# Interface edits in a nanobody against an acyl carrier protein

Target, an acyl carrier protein from Sphingomonadales: MTRDIESVVVEAIRKVAKLVDRDTALTRDTALIEEQLLDSIELLQLVMELEKAYGIEIPLEELAPENFADIGALARLVCRHLGGRAPER

Starting binder, a nanobody of 118 residues: EVQLVESGGGLVQPGGSLRLSCAASGYTVRNYVNGWYRQAPGKGREFVAAIFPEGWTLYADSVKGRFTISRDNSKNTVYLQMNSLRAEDTAVYYCAAIGVRRRGQLYWGQGTQVTVSS

A model of the two together, with the target as the first chain:
């Protein structure tokens, strides 16, 4: 379903998160907020990495706790927007 | 031009309270992620709190239950209410704004000193 997207999400987290190294276990059920893996700058950098990777625009109203609960939730958010490519550029 | 001006810092006793303000211009606080970061002497800048466009708030574990971020859209101002202050809260506090749709443009204020000392 979203396995390939989940892998891209994991890679993006490793790029932006100071507290995440290559030994940090990241699975679809990893809680992003509750485990304090990301601060607010990193969370937005993660969103921008995903927008760039897929050529999409994630609406402001999607920046909500349910969409960042875990890696799976974030992957599903990305998946919902793949057909709604932003007109920017 | 985006500008962020912090105020409200000062010297306070342990257990005391301060309210920091961040007056923003050049953007609408409602449309950005606004946050507070702090930097103690000899340490890196550390996340404190953020408020998202739809009202979602995030806090560092070290300040949860003591600090509250808020905003007043009519004054285009972001606040940090700091209660139950401790010596380890001593730092320069910086307001930050991050544009979601402008490729993550990051803006910082100049900082306001908070000193917690008995």
């Amino acid at each position: 379903m979203t396995r390939d997207i989940e892998s891209v999400v994991v890679e993006a987290i490793r790029k932006v998160a100071k507290l995440v190294d290559r030994d940090t276990a990241l699975t679809r059920d990893t809680a992003l907020i509750e485990e304090q893996l990301l601060d607010s700058i990193e969370l937005l950098q993660l969103v921008m990495e995903l927008e760039k990777a897929y050529g999409i625009e994630i609406p402001l109203e999607e920046l909500a706790p349910e969409n960042f609960a875990d890696i799976g939730a974030l992957a599903r958010l990305v998946c919902r927007h793949l057909g709604g490519r932003a007109p920017e550029r | 031009e985006v500008q962020l001006v912090e105020s409200g810092g000062g010297l306070v006793q342990p257990g005391g309270s301060l309210r920091l303000s961040c007056a923003a211009s050049g953007y609408t606080v409602r449309n950005y992620v606004n946050g507070w970061y702090r930097q103690a002497p000899g340490k890196g800048r550390e996340f404190v709190a953020a408020i998202f466009p739809e009202g979602w708030t995030l806090y560092a574990d070290s300040v949860k239950g003591r600090f509250t971020i808020s905003r007043d859209n009519s004054k285009n101002t972001v606040y940090l209410q700091m209660n139950s202050l401790r010596a380890e809260d001593t730092a320069v506090y910086y307001c930050a704004a991050i544009g979601v749709r402008r490729r993550g443009q990051l803006y910082w204020g100049q900082g306001t000193q908070v000193t917690v000392s008995s």

The largely helical site ran from target Leu32 to Phe68. It mixed hydrophobic side chains, including Ile33, Ile41, Leu44 and Leu60, with acidic ones such as Asp39, Glu57 and Glu61. All structures and outcomes were computed rather than measured, so every effect on binding is a prediction.

Each design was made from, and compared with, the best so far, called the baseline. Residues belong to the binder unless marked as the target's, and numbering is sequential along each chain rather than by an antibody scheme.

## The CDR loops at the target surface

Design 1 changed Asn31 to Met and Arg101 to Ile. Asn31 in CDR1 had grazed target Leu60, and Arg101 in CDR3 had formed a salt bridge with target Glu57. The prediction was that these edits might render the binder less potent, and they were dropped. No reliable pose emerged. Ile cannot form that bridge, a possible cost, though Met31 could also have contributed.

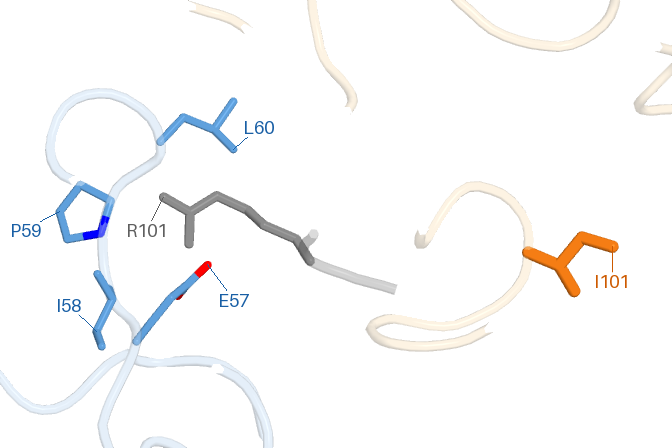
Arg101 to Ile, laid onto the baseline pose near target Glu57 and Leu60, with the old side chain gray, the new one orange and target residues blue. Each close-up shows one of several predicted models, with close polar atoms joined by dashes; the text goes by what most predictions agree on, which may be fewer bonds.

Design 2 changed Glu54 to Val and Leu58 to Tyr in CDR2, where they had touched target Glu61 and Ile33, respectively. All told, the variant was predicted to bind far more strongly, and it became the baseline. Val54 touched target Glu61 and Ala64. Tyr58 covered target Ile33, Leu38, Asp39 and Leu43 and hydrogen-bonded to the target Leu38 backbone, while the Tyr59 backbone bonded to target Gln36. Relief of charge repulsion and broader aromatic packing may both have helped.

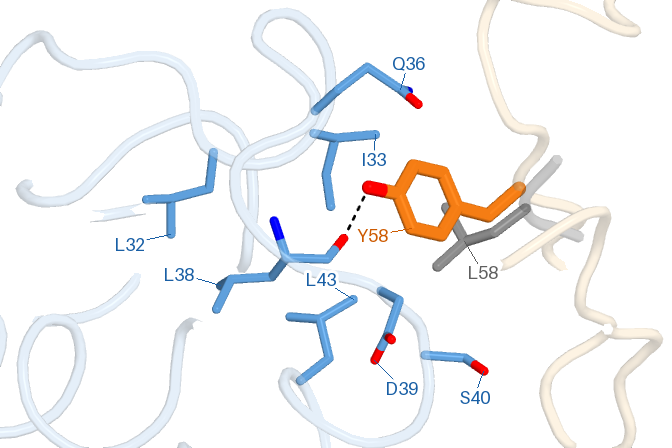
Leu58 to Tyr beside target Ile33, Leu38, Asp39 and Leu43.

Design 3 changed Phe52 to Asn in CDR2 and Gly104 to Ile in CDR3. Phe52 had brushed target Leu43 and Leu63, and Gly104 target Met48. Modelling flagged the pair as probably far looser, so the baseline stood. The binder could not be placed confidently. A polar amide may suit those leucines poorly, or Ile may have restricted the loop.

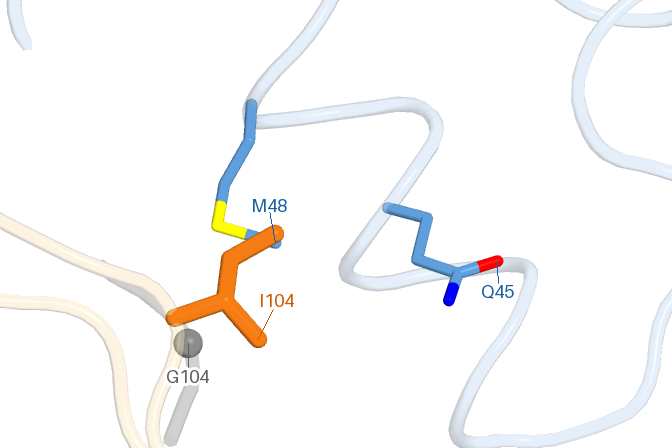
Gly104 to Ile, laid onto the baseline pose near target Gln45 and Met48.

Design 4 changed Val54 to Gln, Arg103 to Asp and Leu106 to Phe. Val54 had contacted target Glu61 and Ala64; in CDR3, Arg103 had skimmed target Met48 and Leu106 had rested on target Ile41. The computed verdict was strongly destabilizing for binding, and nothing was kept. With no dependable pose the cause was unclear, although an added acid could be repelled by this acidic target.

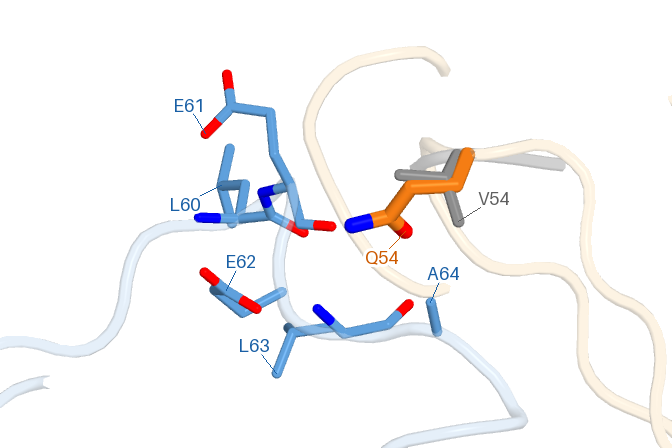
Val54 to Gln, laid onto the baseline pose near target Glu61 and Ala64.

## The CDR2 face

Design 5 changed Tyr58 to Gln and Tyr59 to Phe. Tyr58 had covered target Ile33, Leu38, Asp39 and Leu43, while the Tyr59 backbone had bonded to target Gln36. The edits were expected to leave the binder less potent and were discarded. Both positions kept their hydrogen bonds, but Gln58 packed only against target Ile33, suggesting that the ring's breadth mattered.

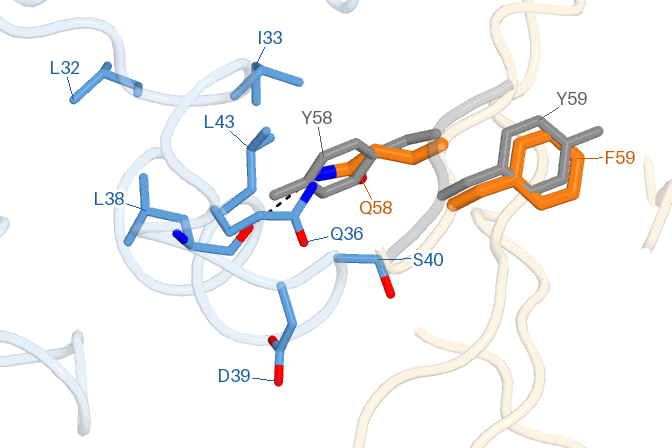
Tyr58 to Gln and Tyr59 to Phe beside target Ile33, Gln36 and Leu38.

Design 6 changed Ala50 to Arg and Trp56 to Lys. Ala50 had just reached target Ser40, whereas Trp56 had nestled among target Ile33, Leu63, Ala64, Pro65 and Phe68. Overall, predicted binding was far weaker, and the baseline stayed. No credible pose was found. Lys probably replaced the indole poorly on this hydrophobic patch, and Arg may have been too bulky.

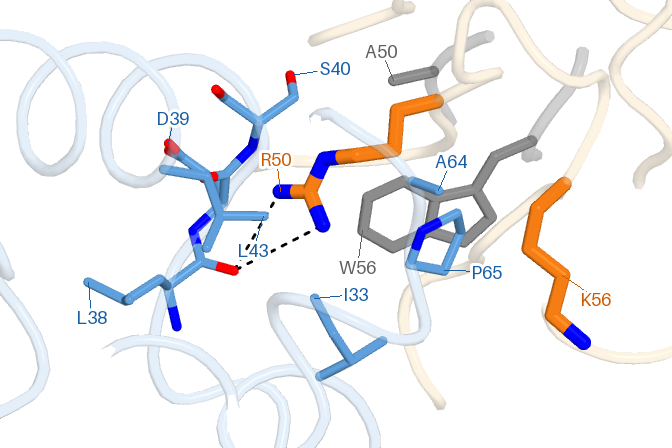
Trp56 to Lys and Ala50 to Arg near target Ile33, Ser40, Ala64 and Pro65.

Design 7 changed only Pro53 to Val, where Pro had lightly touched target Leu60. The calculation marked it as probably tighter, making it the baseline. Val53 packed against target Leu60 and Glu61, and Phe52 and Trp56 gained contacts with target Leu63 and Leu43, respectively, although Tyr58 and Val100 lost some packing. A compact branched side chain, or release from proline's backbone constraint, may have seated CDR2 better.

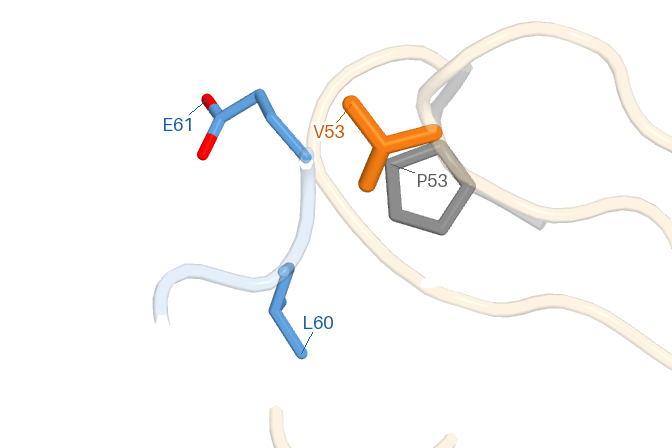
Pro53 to Val beside target Leu60 and Glu61.

## The patches around target Ile41 and Leu60

Design 8 changed Ile98 to Leu and Gly99 to Ser in CDR3. Ile98 had touched target Ser40, Ile41 and Leu44; Gly99 had no persistent contact. The pair was computed to destabilize binding and was set aside. Leu98 kept target Ile41 and Leu44, and Ser99 grazed the latter, but Arg103 lost its packing against target Met48 and its salt bridge with target Glu51. The loop may have shifted.

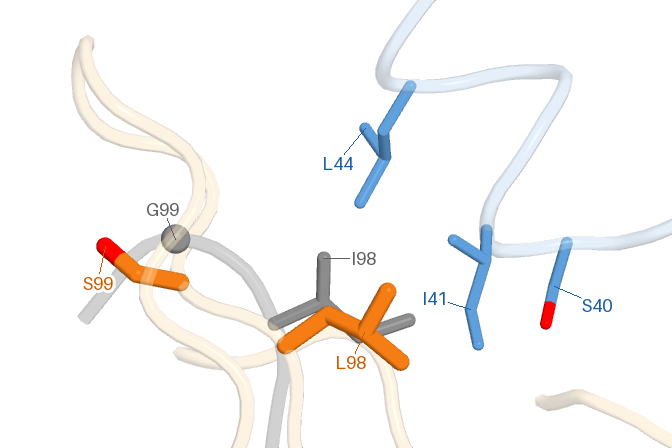
Ile98 to Leu and Gly99 to Ser beside target Ser40, Ile41 and Leu44.

Design 9 changed Val54 to Thr, Tyr58 to Val and Leu106 to Asp. Val54 had met target Glu61 and Ala64, Tyr58 target Ile33, Leu38 and Asp39, and Leu106 target Ile41. Modelling suggested a far less potent binder, and the baseline held. The pose was uncertain, but losing the ring and setting a charge beside target Ile41 were both plausible costs.

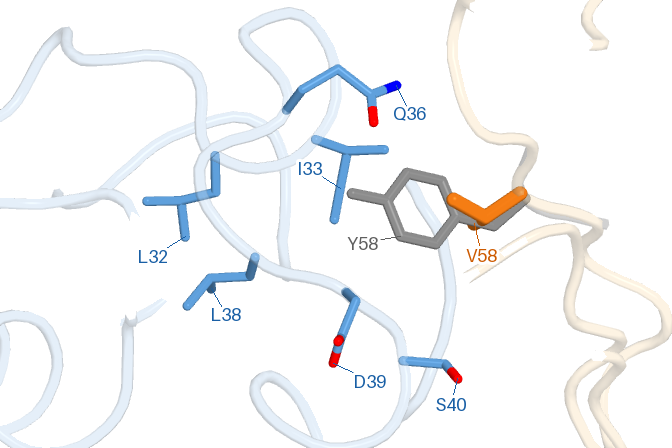
Tyr58 to Val near target Ile33, Leu38 and Asp39.

Design 10 changed Val53 to Met and Tyr59 to Phe. Val53 had lain against target Leu60 and Glu61, and the Tyr59 backbone had bonded to target Gln36. On balance, the variant was predicted to bind more weakly and was not retained. Phe59 preserved the bond, while Met53 traded target Glu61 for Leu63, which Phe52 stopped touching. The longer side chain may have displaced its neighbor.

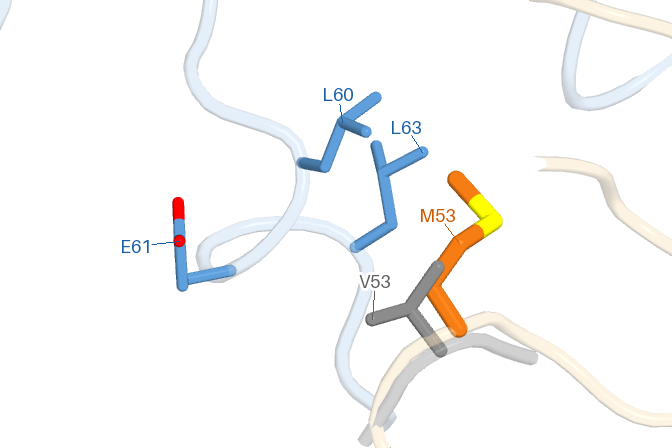
Val53 to Met beside target Leu60, Glu61 and Leu63.

Design 11 changed Tyr32 to Ala, Tyr59 to Thr and Ile98 to Leu. Tyr32 in CDR1 had contacted target Leu60, the Tyr59 backbone target Gln36, and Ile98 target Ser40, Ile41 and Leu44. The prediction flagged the set as probably tighter, and all three edits entered the baseline. Ala32 only grazed target Leu60, Thr59 kept the backbone bond, and Leu98 retained target Ile41 and Leu44. Framework Asp61 gained a hydrogen bond to target Gln36, which may have helped, but the contacts did not single out a responsible edit.

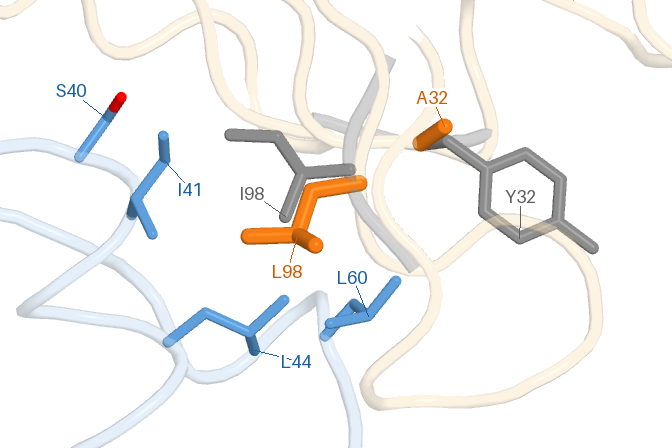
Ile98 to Leu and Tyr32 to Ala near target Ile41, Leu44 and Leu60.

## The CDR2 aromatics and their surroundings

Design 12 changed Val54 to Ala and Trp56 to Tyr. Val54 had touched target Glu61 and Ala64, and Trp56 target Ile33, Leu63, Ala64, Pro65 and Phe68. The modelled effect on binding was strongly destabilizing, and neither edit was kept. Ala54 scarcely reached target Glu61, and Tyr56 retained only target Ile33 and Pro65. Both smaller side chains probably left the interface underfilled.

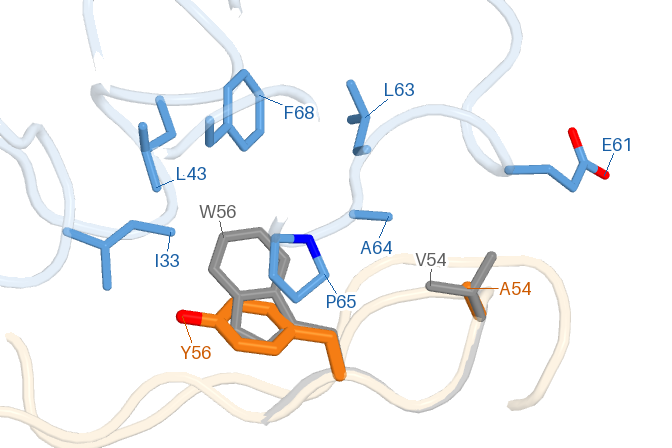
Trp56 to Tyr and Val54 to Ala near target Ile33, Glu61, Ala64 and Pro65.

Design 13 changed Val53 to Pro and Tyr58 to Leu, their starting identities. Val53 had contacted target Leu60 and Glu61, and Tyr58 target Ile33, Gln36, Leu38, Asp39 and Leu43. The reversions were predicted to lower potency and were dropped. Pro53 kept only target Leu60 and Leu58 only target Ile33, and the hydrogen bonds from positions 58 and 59 disappeared. These losses probably undid some of the earlier gains.

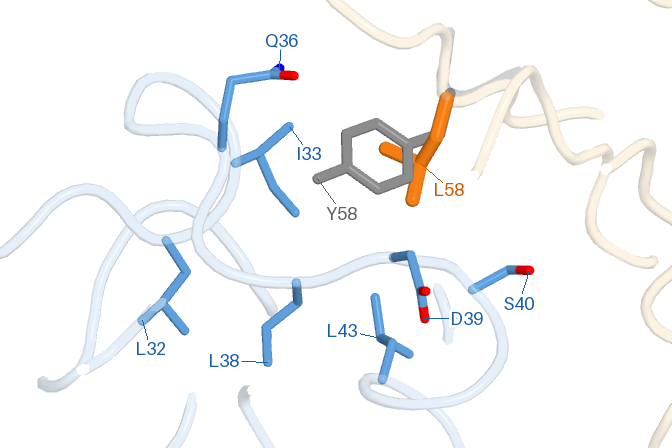
Tyr58 to Leu beside target Ile33, Gln36, Leu38 and Asp39.

Design 14 paired Tyr58 to Leu with Leu98 to Arg. Tyr58 had the contacts just described, and Leu98 had rested on target Ile41 and Leu44. Altogether, computed binding was far weaker, leaving the baseline unchanged. Leu58 again touched only target Ile33. Arg98 kept target Leu44 and bonded to the target Ile41 backbone, but framework Tyr37 lost hold of target Asp39. A charge in this hydrophobic patch likely compounded the loss of the ring.

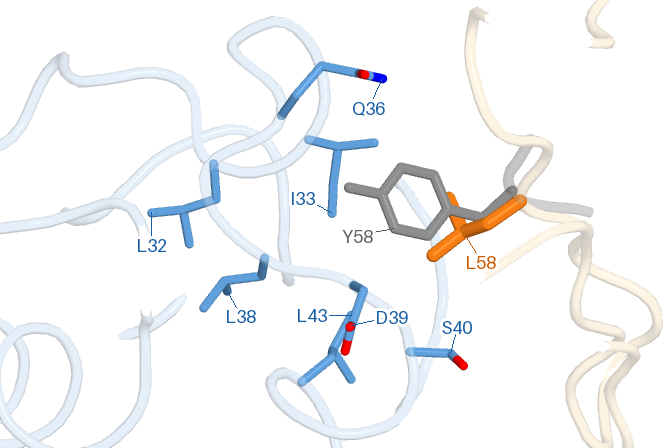
Tyr58 to Leu near target Ile33, Asp39, Ser40 and Leu43.

Design 15 changed Ala32 to Trp and Val53 to Ile. Ala32 had brushed target Leu60, while Val53 had packed against target Leu60 and Glu61. Modelling marked the pair as probably much looser, and it was discarded. Trp32 found no lasting contact, Ile53 kept only target Leu60, and Asp61 and Arg103 lost hydrogen bonds to the target. The added bulk may have disturbed the binder's seating.

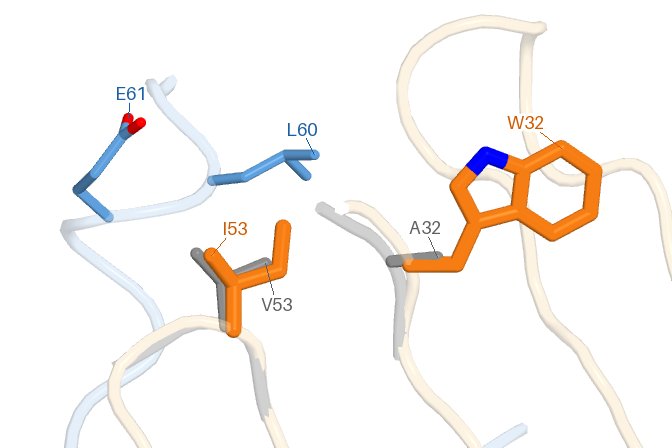
Val53 to Ile and Ala32 to Trp near target Leu60 and Glu61.

Design 16 changed Ala50 to Gln and Leu106 to Glu. Ala50 had skimmed target Ser40, and Leu106 had contacted target Ile41. The predicted verdict was a large destabilization of binding, and the baseline remained. Gln50 hydrogen-bonded to target Ser40, but Glu106 had no stable contact and Tyr37 lost target Asp39. Crowding at position 50 or lost hydrophobic packing at 106 could have outweighed the new bond.

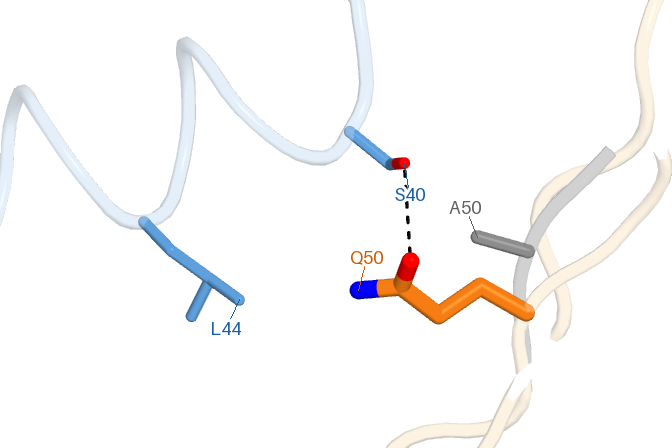
Ala50 to Gln beside target Ser40 and Leu44.

## The whole interface

Design 11 was the best overall, with a confidently modelled interface and far stronger predicted binding than the start. It carried Tyr32 to Ala, Pro53 to Val, Glu54 to Val, Leu58 to Tyr, Tyr59 to Thr and Ile98 to Leu.

Final sequence: EVQLVESGGGLVQPGGSLRLSCAASGYTVRNAVNGWYRQAPGKGREFVAAIFVVGWTYTADSVKGRFTISRDNSKNTVYLQMNSLRAEDTAVYYCAALGVRRRGQLYWGQGTQVTVSS

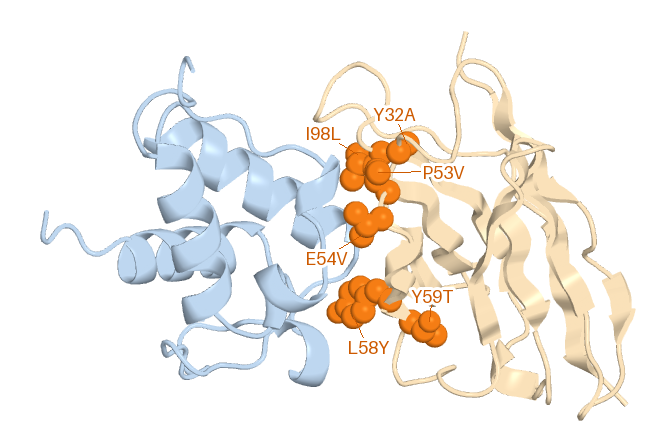
The final complex, with the target pale blue, the binder pale orange and side chains that differ from the start as orange spheres.

The predictions favored an interface centered on CDR2, with Trp56 spanning the hydrophobic patch around target Ile33 and Pro65, Tyr58 packing and hydrogen bonding at target Leu38, and compact valines at 53 and 54 facing target Leu60, Glu61 and Ala64. Only Val53 was tested alone. Position 59 bonded to target Gln36 through its backbone, whether Tyr, Phe or Thr.

Elsewhere, the favored model surrounded target Ile41 with Leu98, Leu106 and framework Tyr37 and Trp108, and paired Arg103 with target Glu51 and Glu57. Within the limits of combined edits, the predictions argued against shrinking the aromatics at 52, 56 and 58, enlarging Ala50 or Val53, placing charges at 98 or 106, and making 103 acidic.